# Designing a minibinder for a mosquito DUF4806 protein

Target, a DUF4806 domain-containing protein from Aedes albopictus (possibly a single domain of it): MGDHRNIPTHIRRLFSDRSLENYTYHGVNNPQYPRKAMKDYDIFTNCLLVAWEDDGITADELRMSLIKATQKAKQHLSSARYYKRYREQLLEKRKASWKSKKFISE

Starting binder, 94 residues: MLEKFKSFMEKLEKAGDDGIESELSTYGVLAELFKDEKNKKDILEFIQLFVKSFEEKAKDESQEEQYYNLFSKVFKEYAKRNGLDFSIEEFLNQ

The largely helical target site combines hydrophobic residues (Leu14, Phe15, Ile43, Phe44, Cys47, Ala51, Trp52) with polar and charged ones (Ser16, Arg18, Ser19, Lys36, Tyr41, Asp42). The binder meets it with helices 4 and 5.

Every structure and binding outcome here is computed rather than measured. Each step mutates the reference, meaning the best design so far, and is compared with it.

## 1. Phe46→Leu/Glu56→Tyr

What follows from changing these two helix 4 residues?

Predicted binding is far weaker, and the starting design remains the reference. There, Phe46 rests against target Ile43 and Phe44, while Glu56 hydrogen-bonds to target Ser16 and forms a salt bridge with Arg18. The variant cannot be placed reliably on the target. Lost aromatic packing, lost charge pairing or both could be responsible.

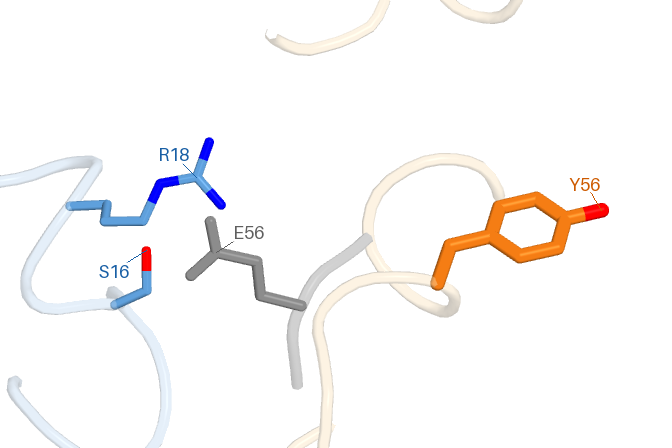
Glu56→Tyr overlaid on the reference pose, with the old side chain gray, the new one orange, and target Ser16 and Arg18 blue. Only one of the repeated predictions is pictured each time, with dashes for its possible hydrogen bonds; a bond that most other predictions lack is treated as absent in the text.

## 2. Lys52→Leu

How does leucine compare with this helix 4 lysine?

It is predicted to improve binding and is carried forward. Both side chains lie against target Arg18 and Ser19, but lysine puts a positive charge beside the arginine. Leucine probably relieves that repulsion while preserving the packing, although binder Glu56 loses its hydrogen bond to target Ser16.

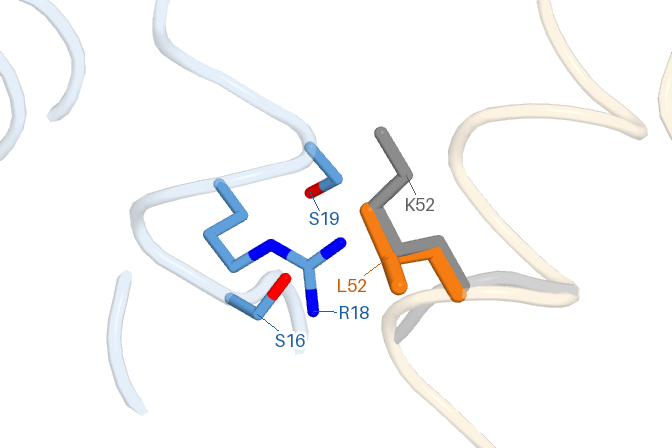
Lys52→Leu beside target Ser16, Arg18 and Ser19.

## 3. Lys41→Trp

What does tryptophan do at position 41 of helix 4?

The variant is far inferior by the score and is dropped. Lys41 leans on target Tyr41, whereas the tryptophan design has no dependable binding arrangement. A rigid, bulky ring may not fit where a flexible chain does.

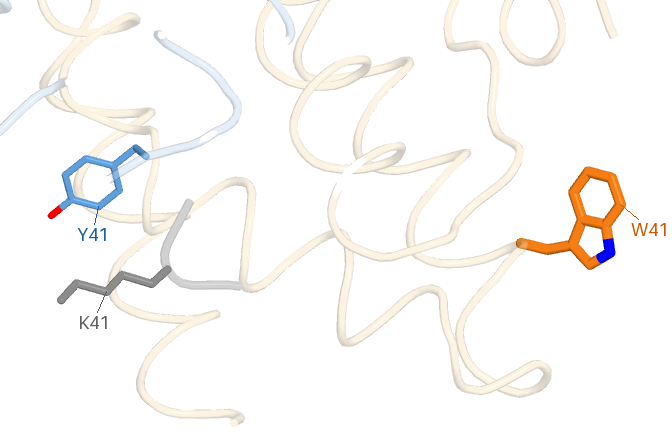
Lys41→Trp overlaid on the reference pose, near target Tyr41.

## 4. Leu52→Tyr/Ser53→Asn/Lys57→Leu

How does helix 4 respond to these three mutations?

Together they are predicted to be harmful, so the reference stands. Tyr52 keeps leucine's partners, and Asn53 still hydrogen-bonds to target Ser16 and Ser19. Leu57, however, touches only target Leu14, giving up lysine's hydrogen bond to the Arg12 backbone. Binder Glu56 also loses its salt bridge to target Arg18. These polar losses may explain the result, but no mutation is isolated.

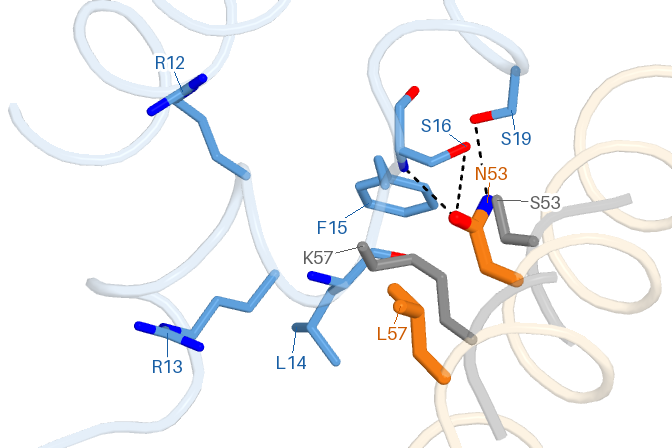
Ser53→Asn/Lys57→Leu with target Arg12 through Ser16, and Ser19.

## 5. Lys73→Gly

What happens when this helix 5 side chain is removed?

Predicted binding becomes much weaker, and lysine stays. Lys73 contacts target Ala51; with glycine, no trustworthy complex emerges. That modest contact hardly explains so large an effect, so glycine's tendency to destabilize helices may contribute.

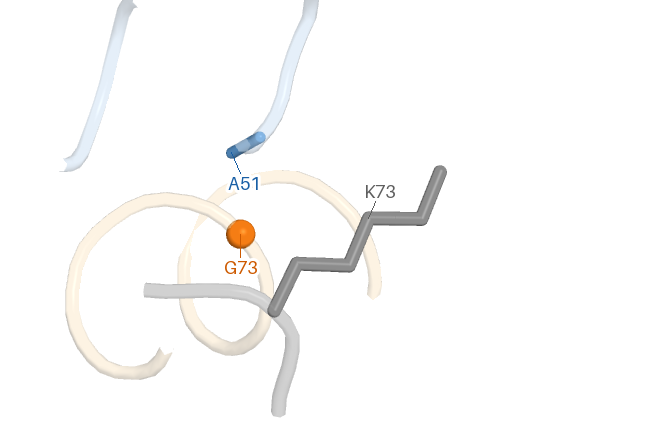
Lys73→Gly overlaid on the reference pose, near target Ala51.

## 6. Lys41→Asp/Lys73→Gln/Tyr78→Leu

How does this combination across both helices fare?

It is predicted to impair binding severely and is discarded. In the reference, Lys41 meets target Tyr41, Lys73 meets target Ala51, and Tyr78 covers target Ile43 and Cys47. The variant's placement is too uncertain to show whether the altered charges or the missing ring matter more.

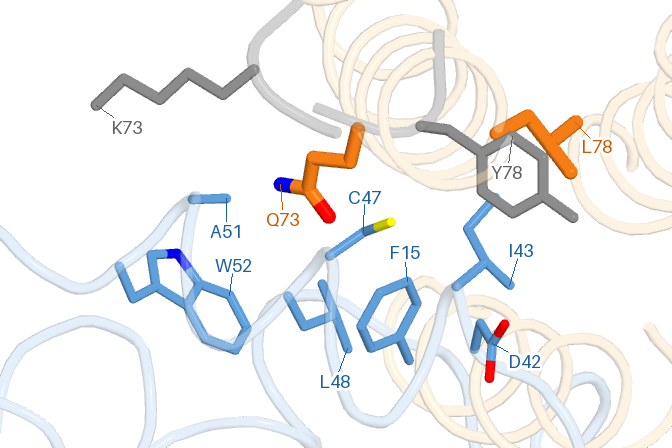
Tyr78→Leu/Lys73→Gln overlaid on the reference pose, with target residues including Ile43, Cys47 and Ala51.

## 7. Tyr78→Phe

What is the effect of removing just this helix 5 hydroxyl?

The design is superior by the score and becomes the reference. The ring still covers target Ile43 and Cys47, nonpolar partners that plausibly suit phenylalanine better. Elsewhere, binder Lys38 trades its salt bridge with target Asp42 for a hydrogen bond to the Asp40 backbone, and binder Asp42 gains one to the backbone of target Ile43.

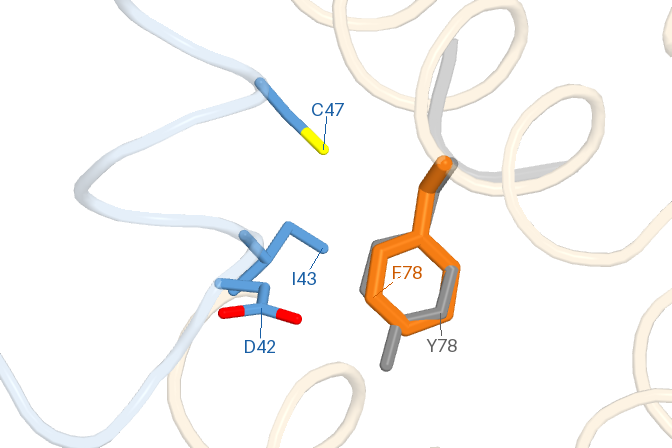
Tyr78→Phe beside target Asp42, Ile43 and Cys47.

## 8. Gln66→His/Val74→Ala/Glu77→Gln

What do these three helix 5 mutations do together?

They make predicted binding far weaker, and none is kept. His66, like glutamine, only grazes the target, and Gln77 retains contact with target Cys47 and Val50. Ala74 no longer reaches target Ile43 as valine does, and binder Asp42 also loses its hold on that residue. Uncovering target Ile43 is a plausible cause, though the mutations are not separated.

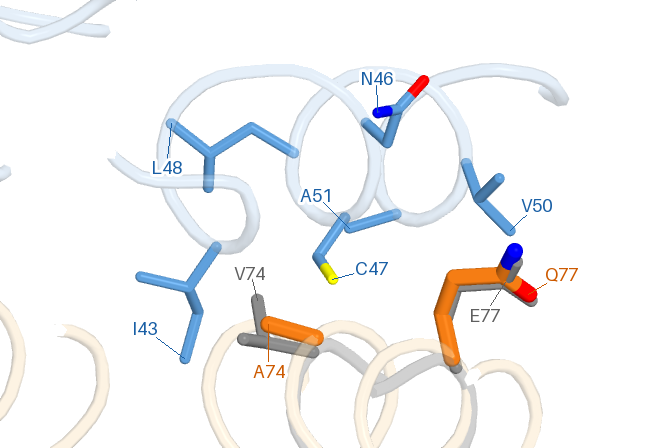
Glu77→Gln/Val74→Ala with target residues including Ile43, Cys47, Val50 and Ala51.

## 9. Asp42→Glu/Glu45→Asp

What if one helix 4 acid lengthens while another shortens?

The pair is predicted to be helpful and joins the reference. Binder Glu42 keeps the hydrogen bonds to the backbone of target Asp42 and Ile43, while its charge here sits farther from the target's acid. Asp45 preserves the salt bridge to target Lys36 and hydrogen-bonds to Tyr41 instead of Tyr23. Binder Lys41 also bonds to target Tyr41, and binder Arg81 pairs with target Asp42. A better-fitting polar network may explain the joint gain.

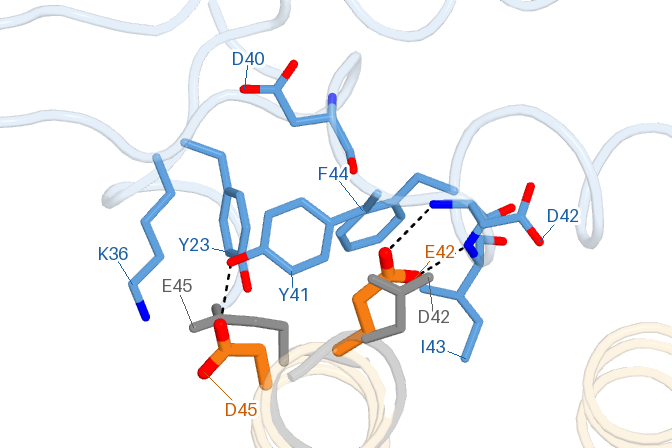
Asp42→Glu/Glu45→Asp with target Tyr23, Lys36 and Asp40 through Phe44.

## 10. Gln66→Phe

How does an aromatic ring fare at this helix 5 position?

Predicted binding is weaker, so the reference is unchanged. Glutamine merely brushes target Leu14, whereas phenylalanine settles against Arg13 and Leu14. Meanwhile, binder Leu70 loses contact with target Phe15. The ring may disturb neighboring packing enough to outweigh the added contacts.

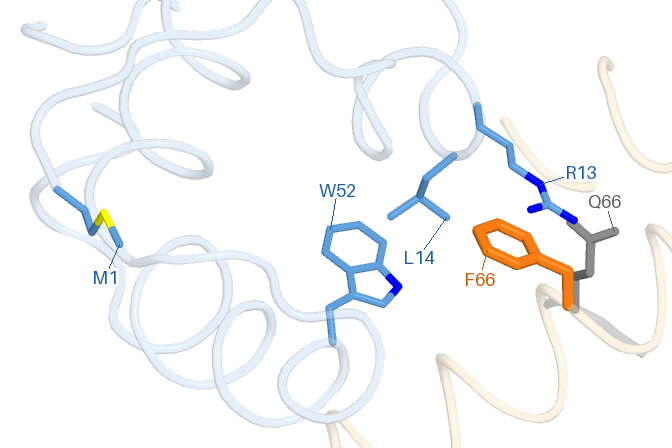
Gln66→Phe with target Met1, Arg13, Leu14 and Trp52.

## 11. Ser53→His/Tyr67→Met/Asn69→Tyr

What comes of making these changes to both helices at once?

The result is far inferior by the score and is set aside. Ser53 hydrogen-bonds to target Ser19 and the Ser16 backbone; the larger histidine bonds to the Arg13 backbone instead. Met67 touches target Leu14 but lacks tyrosine's hydrogen bond to its backbone. Binder position 69 makes no lasting contact either way. The lost hydrogen bonds probably matter, though the blame cannot be divided.

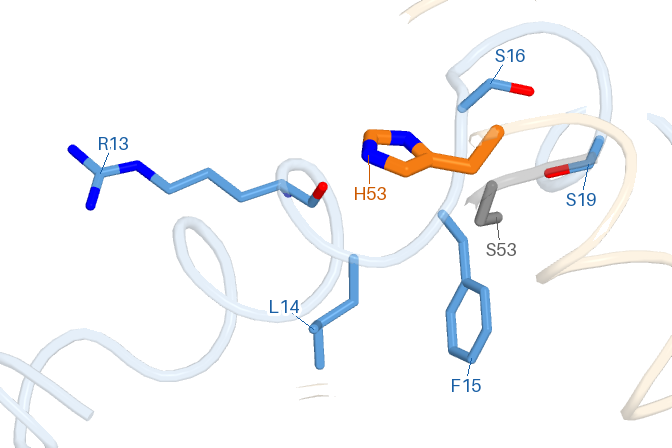
Ser53→His with target Arg13 through Ser16, and Ser19.

## 12. Lys57→Met/Gln66→Phe

How does Phe66 behave alongside methionine at position 57?

This pairing is predicted to impair binding and is not adopted. Met57 touches target Arg13 and Ser16 but cannot reproduce lysine's hydrogen bond to the Arg12 backbone. Phe66 rests on target Leu14, and binder Leu70 again parts from target Phe15, suggesting that the difficulty in step 10 persists.

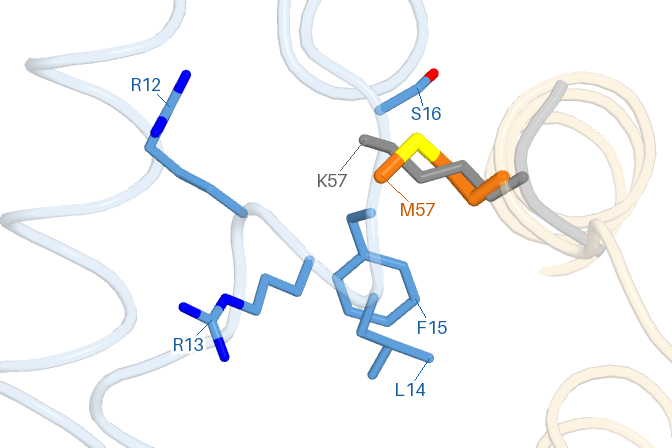
Lys57→Met with target Arg12 through Ser16.

## 13. Leu49→Met/Gln66→Phe/Leu70→Thr

And if Phe66 comes with replacements for two leucines?

Predicted binding is stronger, and all three mutations enter the reference. Met49 keeps leucine's target partners: Phe15, Ser19, Tyr23 and Phe44. Phe66 now reaches target His10 and Trp52 as well as Arg13 and Leu14. Where Leu70 touches target Phe15 and Trp52, Thr70 meets Leu14 and Trp52, hydrogen-bonding to the latter. Binder Phe46 and Phe50 gain contact with target Phe15 and Leu14, respectively.

Since Phe66 alone is predicted to be harmful, its companions matter. The smaller threonine may make room for the ring, but its contribution is not separated from methionine's.

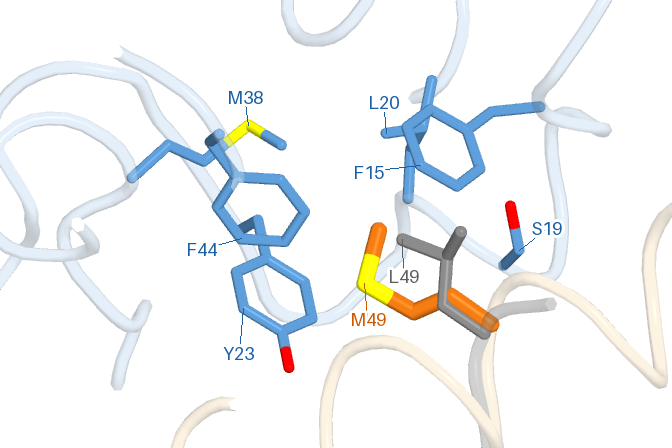
Leu49→Met with target residues including Phe15, Ser19, Tyr23 and Phe44.

## 14. Glu42→Asp/Phe50→Ala/Val74→Lys

What results from two shorter side chains and a new lysine?

The set is predicted to be very harmful and is rejected; no reliable bound arrangement emerges. In the reference, Glu42 bonds to the target backbone, Phe50 touches target Leu14, and Val74 nestles among target Ile43, Cys47 and Leu48. Burying a charge at position 74 or removing the ring could each be costly, and reversing part of step 9 may add to that.

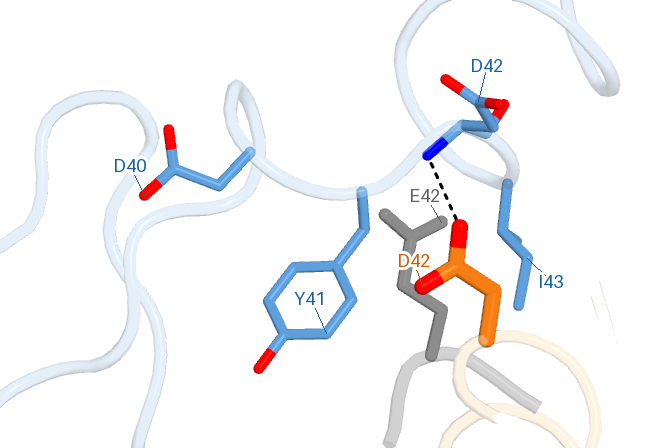
Glu42→Asp overlaid on the reference pose, with target Asp40 through Ile43.

## 15. Arg81→Tyr

How does tyrosine compare with this helix 5 arginine?

It is inferior by the score, so arginine remains. Arg81 lies against target Asn46, while tyrosine only skims target Asp42. Binder Lys38 and Glu56 also lose hydrogen bonds, although Lys38 gains a salt bridge. A long, positive side chain may better suit this spot near a target acid.

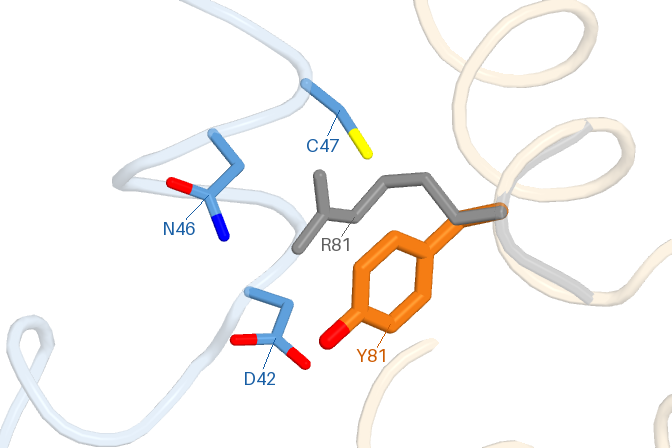
Arg81→Tyr beside target Asp42, Asn46 and Cys47.

## 16. Phe78→Met

What changes when a flexible chain replaces this helix 5 ring?

The mutation is predicted to be harmless but brings no clear gain, so Phe78 stays. Methionine covers the same target residues, Ile43 and Cys47, though binder Phe75 loses touch with target Ile43. Nonpolar coverage seems to matter more here than aromaticity.

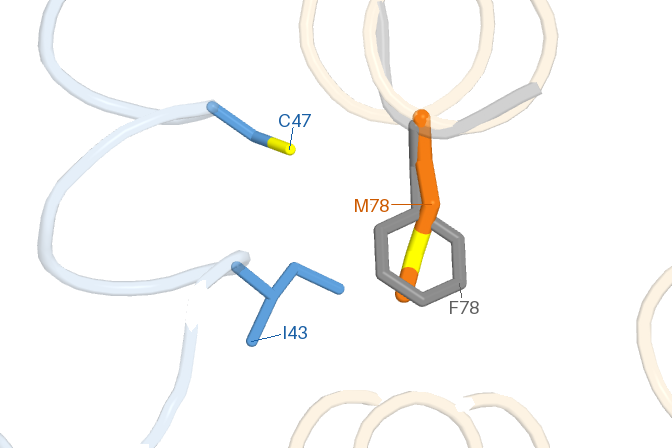
Phe78→Met beside target Ile43 and Cys47.

## What this target wants from a binder

The best design comes from step 13, with predicted binding far stronger than at the start and a confidently modelled interface. It carries Asp42→Glu/Glu45→Asp/Leu49→Met/Lys52→Leu/Gln66→Phe/Leu70→Thr/Tyr78→Phe.

Final sequence: MLEKFKSFMEKLEKAGDDGIESELSTYGVLAELFKDEKNKKEILDFIQMFVLSFEEKAKDESQEEFYYNTFSKVFKEFAKRNGLDFSIEEFLNQ

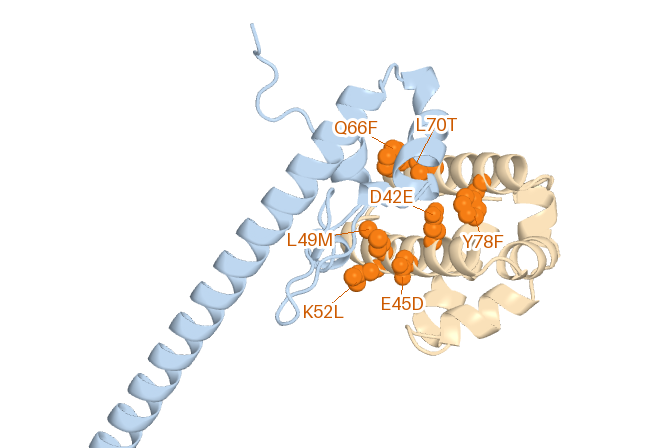
The whole final complex, with the target pale blue, the binder pale orange and side chains that differ from the start as orange spheres.

The predictions favor nonpolar coverage of the target's hydrophobic surface: binder Phe46 and Met49 over target Phe15 and Phe44, and Val74 with phenylalanine or methionine at 78 over target Ile43 and Cys47. Near target Leu14 and Trp52, binder Phe66 is favored only in the tested combination with Met49 and Thr70.

Around that surface, they favor an uncharged residue such as leucine at 52 beside target Arg18, and well-placed polar groups. Binder Glu42, Ser53, Lys57 and Tyr67 hydrogen-bond to the target backbone, while Asp45 and Glu56 pair with target Lys36 and Arg18.

They argue against tryptophan at binder position 41, glycine at 73 and tyrosine at 81. Less certainly, because the evidence comes from combined mutations, they also disfavor shrinking or charging Val74, removing the rings at 46 and 50, and trading backbone hydrogen bonds for nonpolar contact.